# Fitting a helical minibinder to a death-on-curing toxin

A surface that mixes oily side chains with charged ones poses a double problem: a binder has to cover the hydrophobic parts while leaving each polar group with a partner or access to water. The target here, a death-on-curing family toxin from a type II toxin-antitoxin system, offers such a site, with alanines, valines and leucines among acids and arginines.

Target sequence: MSSRDSHRWLRHDVVLAVHEAQIAEHGGSTGVRDPGLLESALARAKHAASYTDASVLALAALYALGIIRNHPFVDGNKRTGFVLLELFLDLNGYELDASDSDCYATIVSVASGAMSDDEFTVWVTSHAILRTT

The 85-residue starting minibinder: SKVARFFDSLKEFLRPLNEKTAEKYERAFFIFYELAKKSKDDDQIIRALLILFKSALRRLGGSKFTKGSSNVPKKFAEIEKKFSR

The predicted pose of the binder on its target:
Amino acid sequence: MSSRDSHRWLRHDVVLAVHEAQIAEHGGSTGVRDPGLLESALARAKHAASYTDASVLALAALYALGIIRNHPFVDGNKRTGFVLLELFLDLNGYELDASDSDCYATIVSVASGAMSDDEFTVWVTSHAILRTT
Amino acid sequence: SKVARFFDSLKEFLRPLNEKTAEKYERAFFIFYELAKKSKDDDQIIRALLILFKSALRRLGGSKFTKGSSNVPKKFAEIEKKFSR
Repeated sequence: MSSRDSHRWLRHDVVLAVHEAQIAEHGGSTGVRDPGLLESALARAKHAASYTDASVLALAALYALGIIRNHPFVDGNKRTGFVLLELFLDLNGYELDASDSDCYATIVSVASGAMSDDEFTVWVTSHAILRTT
Repeated sequence: SKVARFFDSLKEFLRPLNEKTAEKYERAFFIFYELAKKSKDDDQIIRALLILFKSALRRLGGSKFTKGSSNVPKKFAEIEKKFSR
């Protein structure tokens, strides 16, 4: 069985609901700016799982990077991308062991380019732990 | 529904802590509640709500709402366990 078949993947409708909830909490405009870029962003993790032995942790990073790099939403791409990373980890048995301030600083750093995609992936893999529940 | 019961548990837990934050998450709940009406598989919806509420707890109290340090995190952990698989 490939790693793709063993993982719990994010549902498209849940991704949209997470985005809308982020806007409701934090402000900004809801909406998908580019549906093709959204589909491409969400496909990155599944594609990596099909062609590599990427860990769950690396795949979670790809969810965030896909949203941040493709900017498929009108607003809230950083926040939405990070929540999708957290959700993917959670569905697959992990959680981040990092403070909210560290998470925020890290996502801002990767979005600005101060942290590379590879460095962000290392940060995720270094701070993920098995979920206690 | 399971999503509705889950939210009722979180609302009872969250509202006494910070009414304004609870109001924001009532709006987020409505979004997921409408989604759950259209879906038979609500586990991912519950997990997403848990993540959002964990974030809210950390923002409200910083260290005093971290896991294992007060009865508030214990009640949240109990809700999480009851509605998680």

The structures and binding effects below are a prediction model's presumably sensible estimates, and none has been measured. Each trial mutates the current lead, the best design up to that point.

## 1. What does I31→F + Q44→R do?

On the binder's second helix, I31 touches target A17, E20 and A21. On its third, Q44 hydrogen-bonds to the backbone of target W9 and R11 and sits against L10, R11, V14, L87 and L91.

Result: A large predicted loss. F31 touches only E20. R44 loses the R11 hydrogen bond and much of the packing, and brings positive charge near target R8 and R11. Repulsion is a plausible cause, though either mutation could contribute.

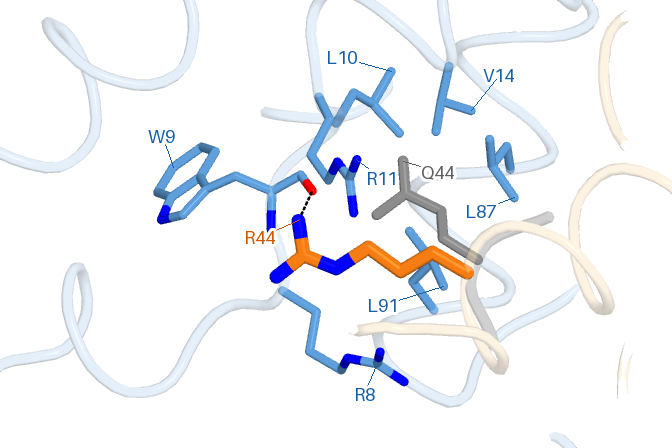
Q44→R, with the old side chain gray, the new one orange, and target residues including R8, W9 and R11 blue. The close-ups each come from a single predicted structure, whose polar contacts are dashed; the text counts only contacts that most of the models share.

## 2. How does A28→I + G61→V fare?

Binder A28, on helix 2, rests against target A21. G61, on helix 3, has no lasting contact with the target.

Result: The pair comes out ahead in the prediction and becomes the current lead. I28 still meets A21, and V61 finds no partner. Isoleucine may fit that surface more snugly, but the two effects cannot be separated.

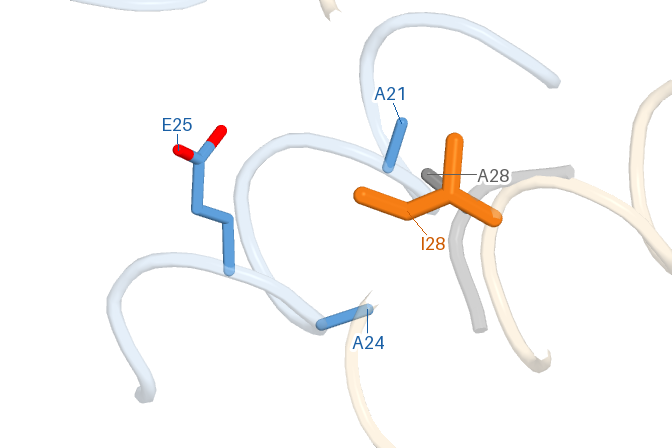
A28→I beside target A21, A24 and E25.

## 3. What follows from D43→T?

Binder D43, early in helix 3, forms a salt bridge with target R8.

Result: The mutation is predicted to be harmless, but brings no gain and is not kept. Threonine gives up the bridge, while binder R47 gains contact with target L91. This charge pair appears dispensable.

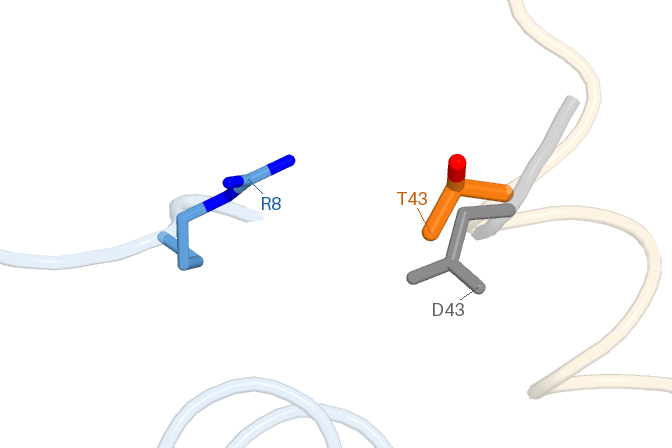
D43→T near target R8.

## 4. What happens with Q44→L?

Binder Q44 combines hydrogen bonds to the target's W9 and R11 backbone with packing against nearby side chains. Leucine is similar in size but nonpolar.

Result: This design is predicted to bind more weakly. L44 still touches target R11, V14 and L91, but its side chain cannot hydrogen-bond, and binder D41 loses its backbone bond to R11 too. Packing alone seems unable to replace the amide.

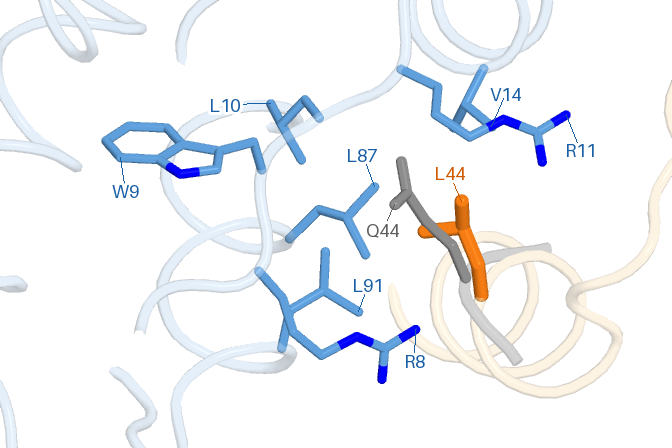
Q44→L among target W9, R11, V14 and L91.

## 5. Where does K38→T land?

Binder K38 lies late in helix 2 and makes no consistent contact with the target.

Result: It scores level with the current lead, so lysine stays. Threonine does not engage the target either, which probably explains the tie.

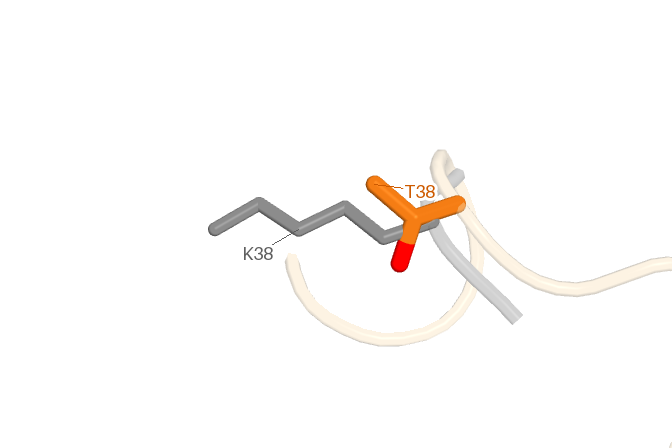
K38→T, with no target residue near enough to draw.

## 6. What does A48→I + L52→F do?

Both positions are on binder helix 3, where A48 touches target L87 and L52 touches V83.

Result: The prediction is essentially unchanged, and neither mutation is kept. I48 adds contact with target V18, and F52 reaches A21 and Q22. The extra packing brings no net benefit, for reasons the contacts do not reveal.

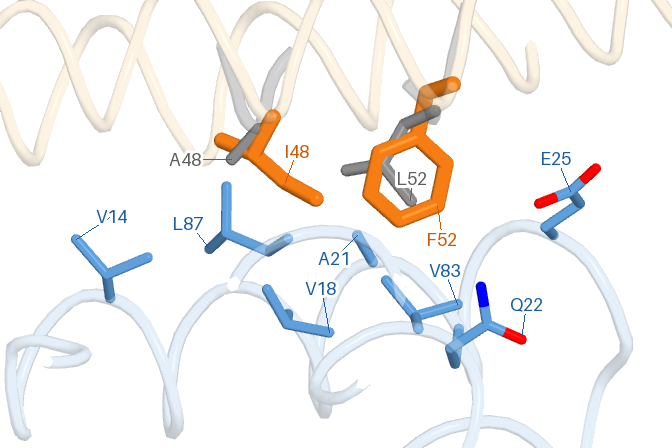
A48→I + L52→F facing target V18, A21, Q22, V83 and L87.

## 7. How does I28→L compare?

Binder I28 lies against target A21. Leucine has the same atoms, with its branch one carbon farther from the backbone.

Result: Leucine scores below the current lead. It still touches A21, so no lost partner explains the drop. The shape of the side chain may matter here.

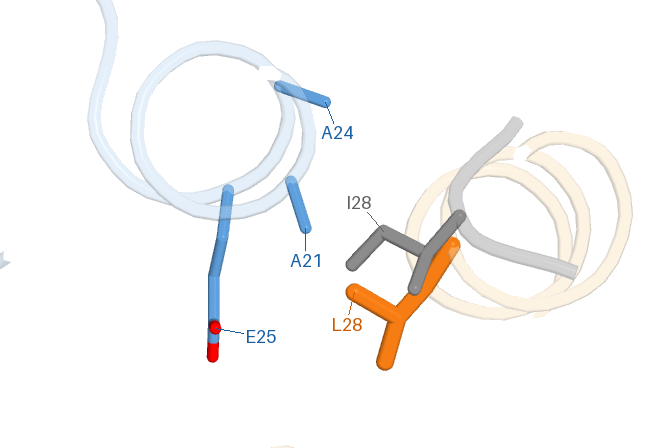
I28→L next to target A21, A24 and E25.

## 8. What comes of Q44→Y + R47→L?

Binder Q44 bonds to the backbone of target W9 and R11. A helical turn away, R47 forms a salt bridge with target D90 while sitting near the like charges of R8 and R131.

Result: The pair comes out far behind in the prediction. Y44 keeps the backbone bonds but loses target L10 and L91, and L47 has no stable contact. Binder D41 and D43 also lose their bonds to R11 and R8. The bulky ring, the missing D90 bridge or both may be responsible.

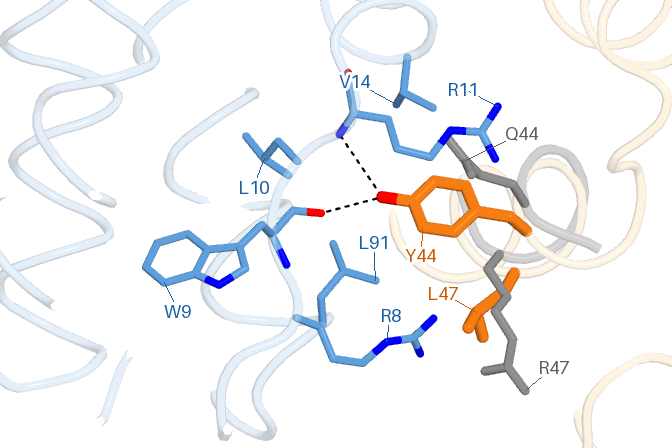
Q44→Y + R47→L near target R8, W9 and R11, with the old binder overlaid on the new pose.

## 9. What happens with A48→M + A56→K?

On binder helix 3, A48 meets target L87, while A56 only grazes E25.

Result: The design is predicted to bind much more weakly. Yet M48 reaches target V18 and V83 as well as L87, and K56 forms a salt bridge with E25. These contacts do not explain the loss, although long side chains replacing alanines might crowd the interface.

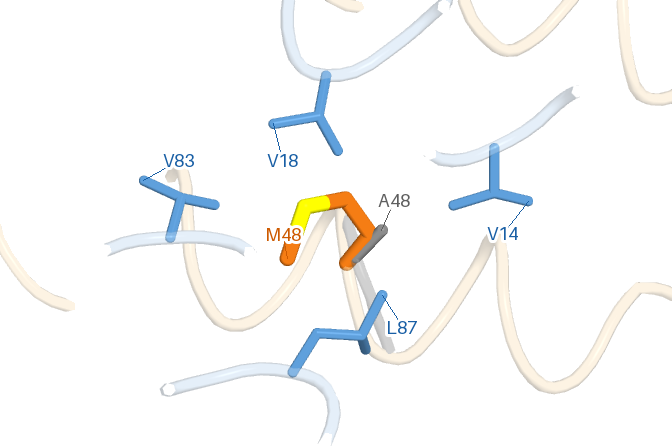
A48→M among target V14, V18, V83 and L87.

## 10. How does S39→P + R85→V fare?

Binder S39, at the end of helix 2, hydrogen-bonds to target R11. R85, the binder's last residue, has no regular partner on the target.

Result: A predicted loss. P39 drops the hydrogen bond, and V85 merely brushes target T133. Proline could also distort the helix end, but the blame cannot be assigned to it alone.

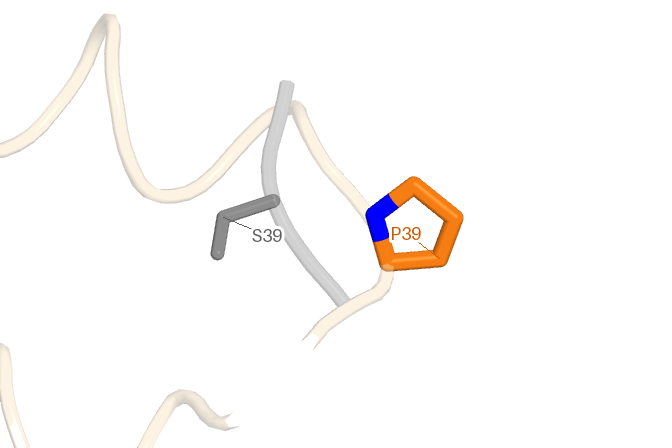
S39→P, with the old binder overlaid on the new pose and no target residue within drawing range.

## 11. What follows from Q44→D + I51→A?

Binder Q44 reaches the target backbone at W9 and R11. Farther along helix 3, I51 lies against target E86 and L87.

Result: The pair scores far below the current lead. D44 forms a salt bridge with R11 but loses the backbone bonds and most of its packing, while A51 retains only L87. New salt bridges, here and from binder K54 and R58, apparently cannot make up for what the shorter side chains give away.

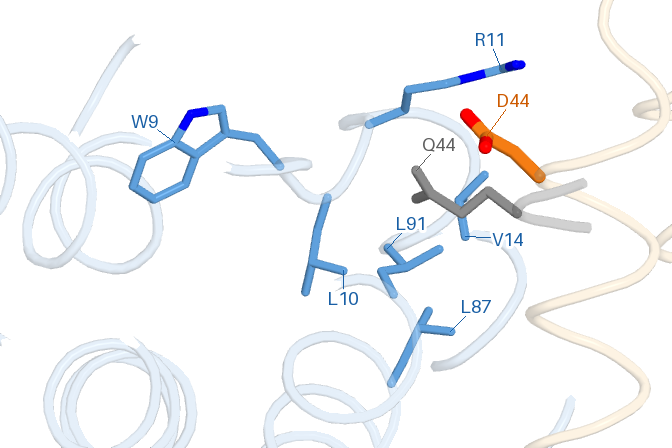
Q44→D beside target W9, R11, V14 and L91.

## 12. Where does I28→Y land?

Binder I28, which touches target A21, is exchanged for a larger, aromatic residue.

Result: Tyrosine is predicted to be harmful, although it keeps A21 and adds target E25. Together with the leucine trial, this suggests that isoleucine's compact shape, branched close to the backbone, matters more than reach.

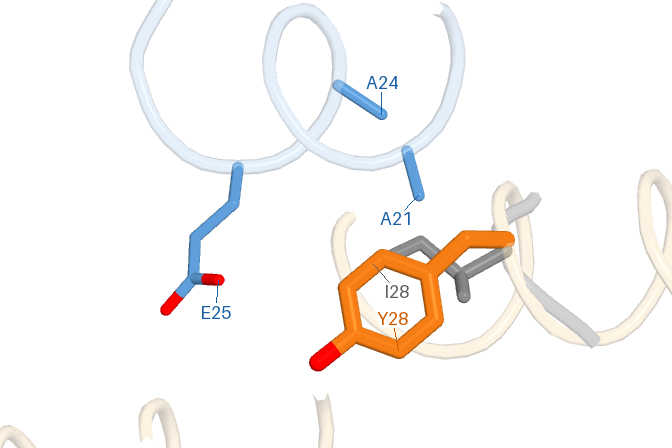
I28→Y facing target A21, A24 and E25.

## 13. What does A56→S do?

Binder A56 makes only glancing contact with target E25. Serine adds a hydroxyl group.

Result: There is no clear predicted gain or loss, and alanine stays. S56 hydrogen-bonds to E25, but that bond may do little more than replace one with water.

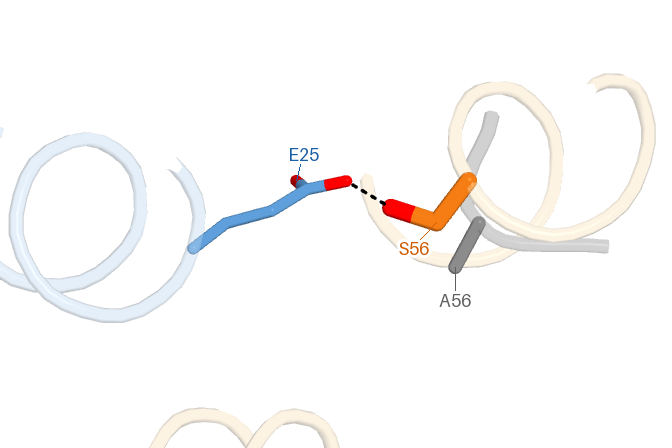
A56→S beside target E25.

## 14. How does L35→F compare?

Binder L35, on helix 2, rests on target D13 and V14.

Result: Phenylalanine is predicted to bind more tightly, and this design becomes the current lead. F35 lies against target L16, A17 and E20 instead. Binder I28, F32 and K38 gain contacts with target E25, A21 and D13 respectively, while some others go, including a hydrogen bond from binder S39 to R11. The flat ring may help helix 2 settle along the target helix.

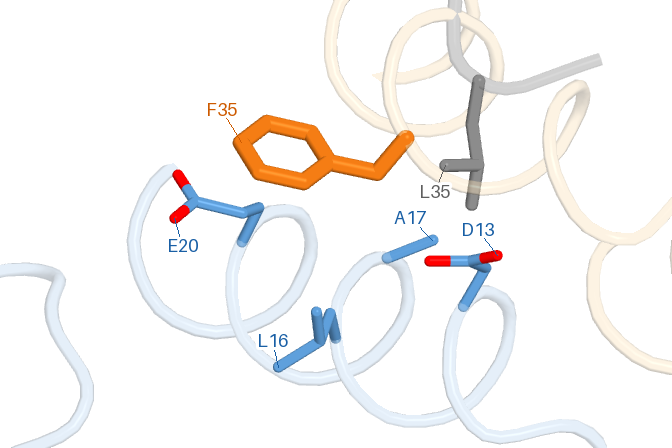
L35→F with target D13, L16, A17 and E20, the old binder overlaid on the new pose.

## 15. What comes of F35→Y?

Binder F35 covers target L16, A17 and E20. Tyrosine puts a hydroxyl at the tip of its ring.

Result: Tyrosine comes out behind in the prediction. It keeps those partners and hydrogen-bonds to E20, but binder K38 and S39 stop packing against target D13 and R11. Accommodating the hydroxyl may cost more than the new hydrogen bonds, here and elsewhere, return.

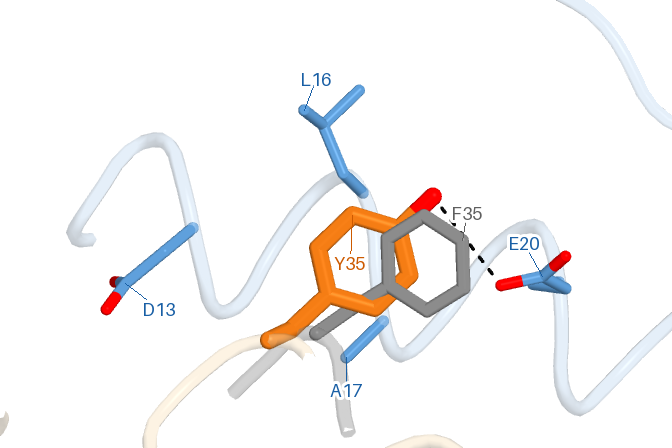
F35→Y against target D13, L16, A17 and E20.

## 16. What happens with R85→N?

Binder R85, at the chain's end, has no persistent contact with the target.

Result: Asparagine scores below the current lead. It finds no partner either, yet binder F32, K38 and D41 lose packing against target A21, D13 and R11. Nothing in the local contacts explains this distant effect.

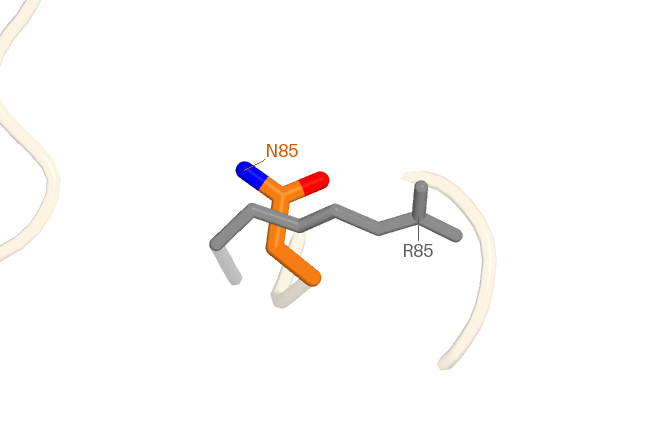
R85→N, with no target residue close enough to show.

## What this target wants from a binder

The best design is the one from trial 14, carrying A28→I + L35→F + G61→V. It scores far above the start, and its interface is predicted with confidence.

Final sequence: SKVARFFDSLKEFLRPLNEKTAEKYERIFFIFYEFAKKSKDDDQIIRALLILFKSALRRLVGSKFTKGSSNVPKKFAEIEKKFSR

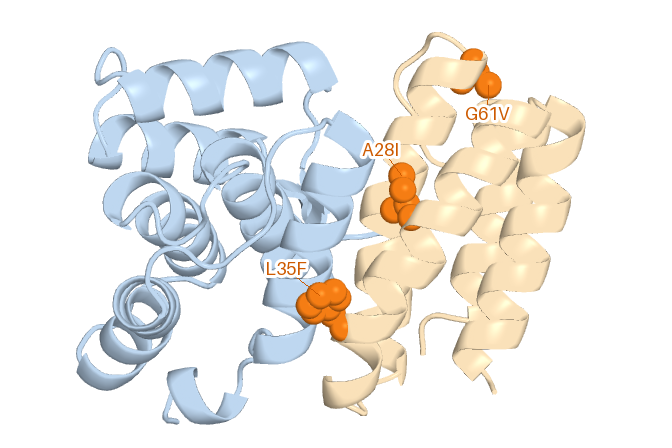
The final complex, with the target pale blue, the binder pale orange, and side chains that differ from the start as orange spheres.

The predictions favor a hydrophobic face on binder helix 2, with I28, I31, F32 and F35 covering the target helix from L16 to E25. Shape appears to count: isoleucine beats leucine and tyrosine at 28, and phenylalanine beats the same two at 35.

On helix 3, they favor glutamine at 44, a neutral amide that bonds to the target's W9 and R11 backbone while packing against its neighbors. Every design replacing it falls behind, though only leucine is tested alone. Binder A48, I51 and L52 supply nonpolar cover for target V83 and L87. Around this core, binder D41 and D43 face the target's R8 and R11 patch, Y25 hydrogen-bonds to target E25, and binder R47, R58 and R59 pair with target D90, D100 and E25.

The predictions argue against replacing binder Q44 or putting tyrosine at 28 or 35, and show no benefit from the bulkier pairs tried at 48, 52 and 56. They favor side chains that fit the surface over those that simply add contacts.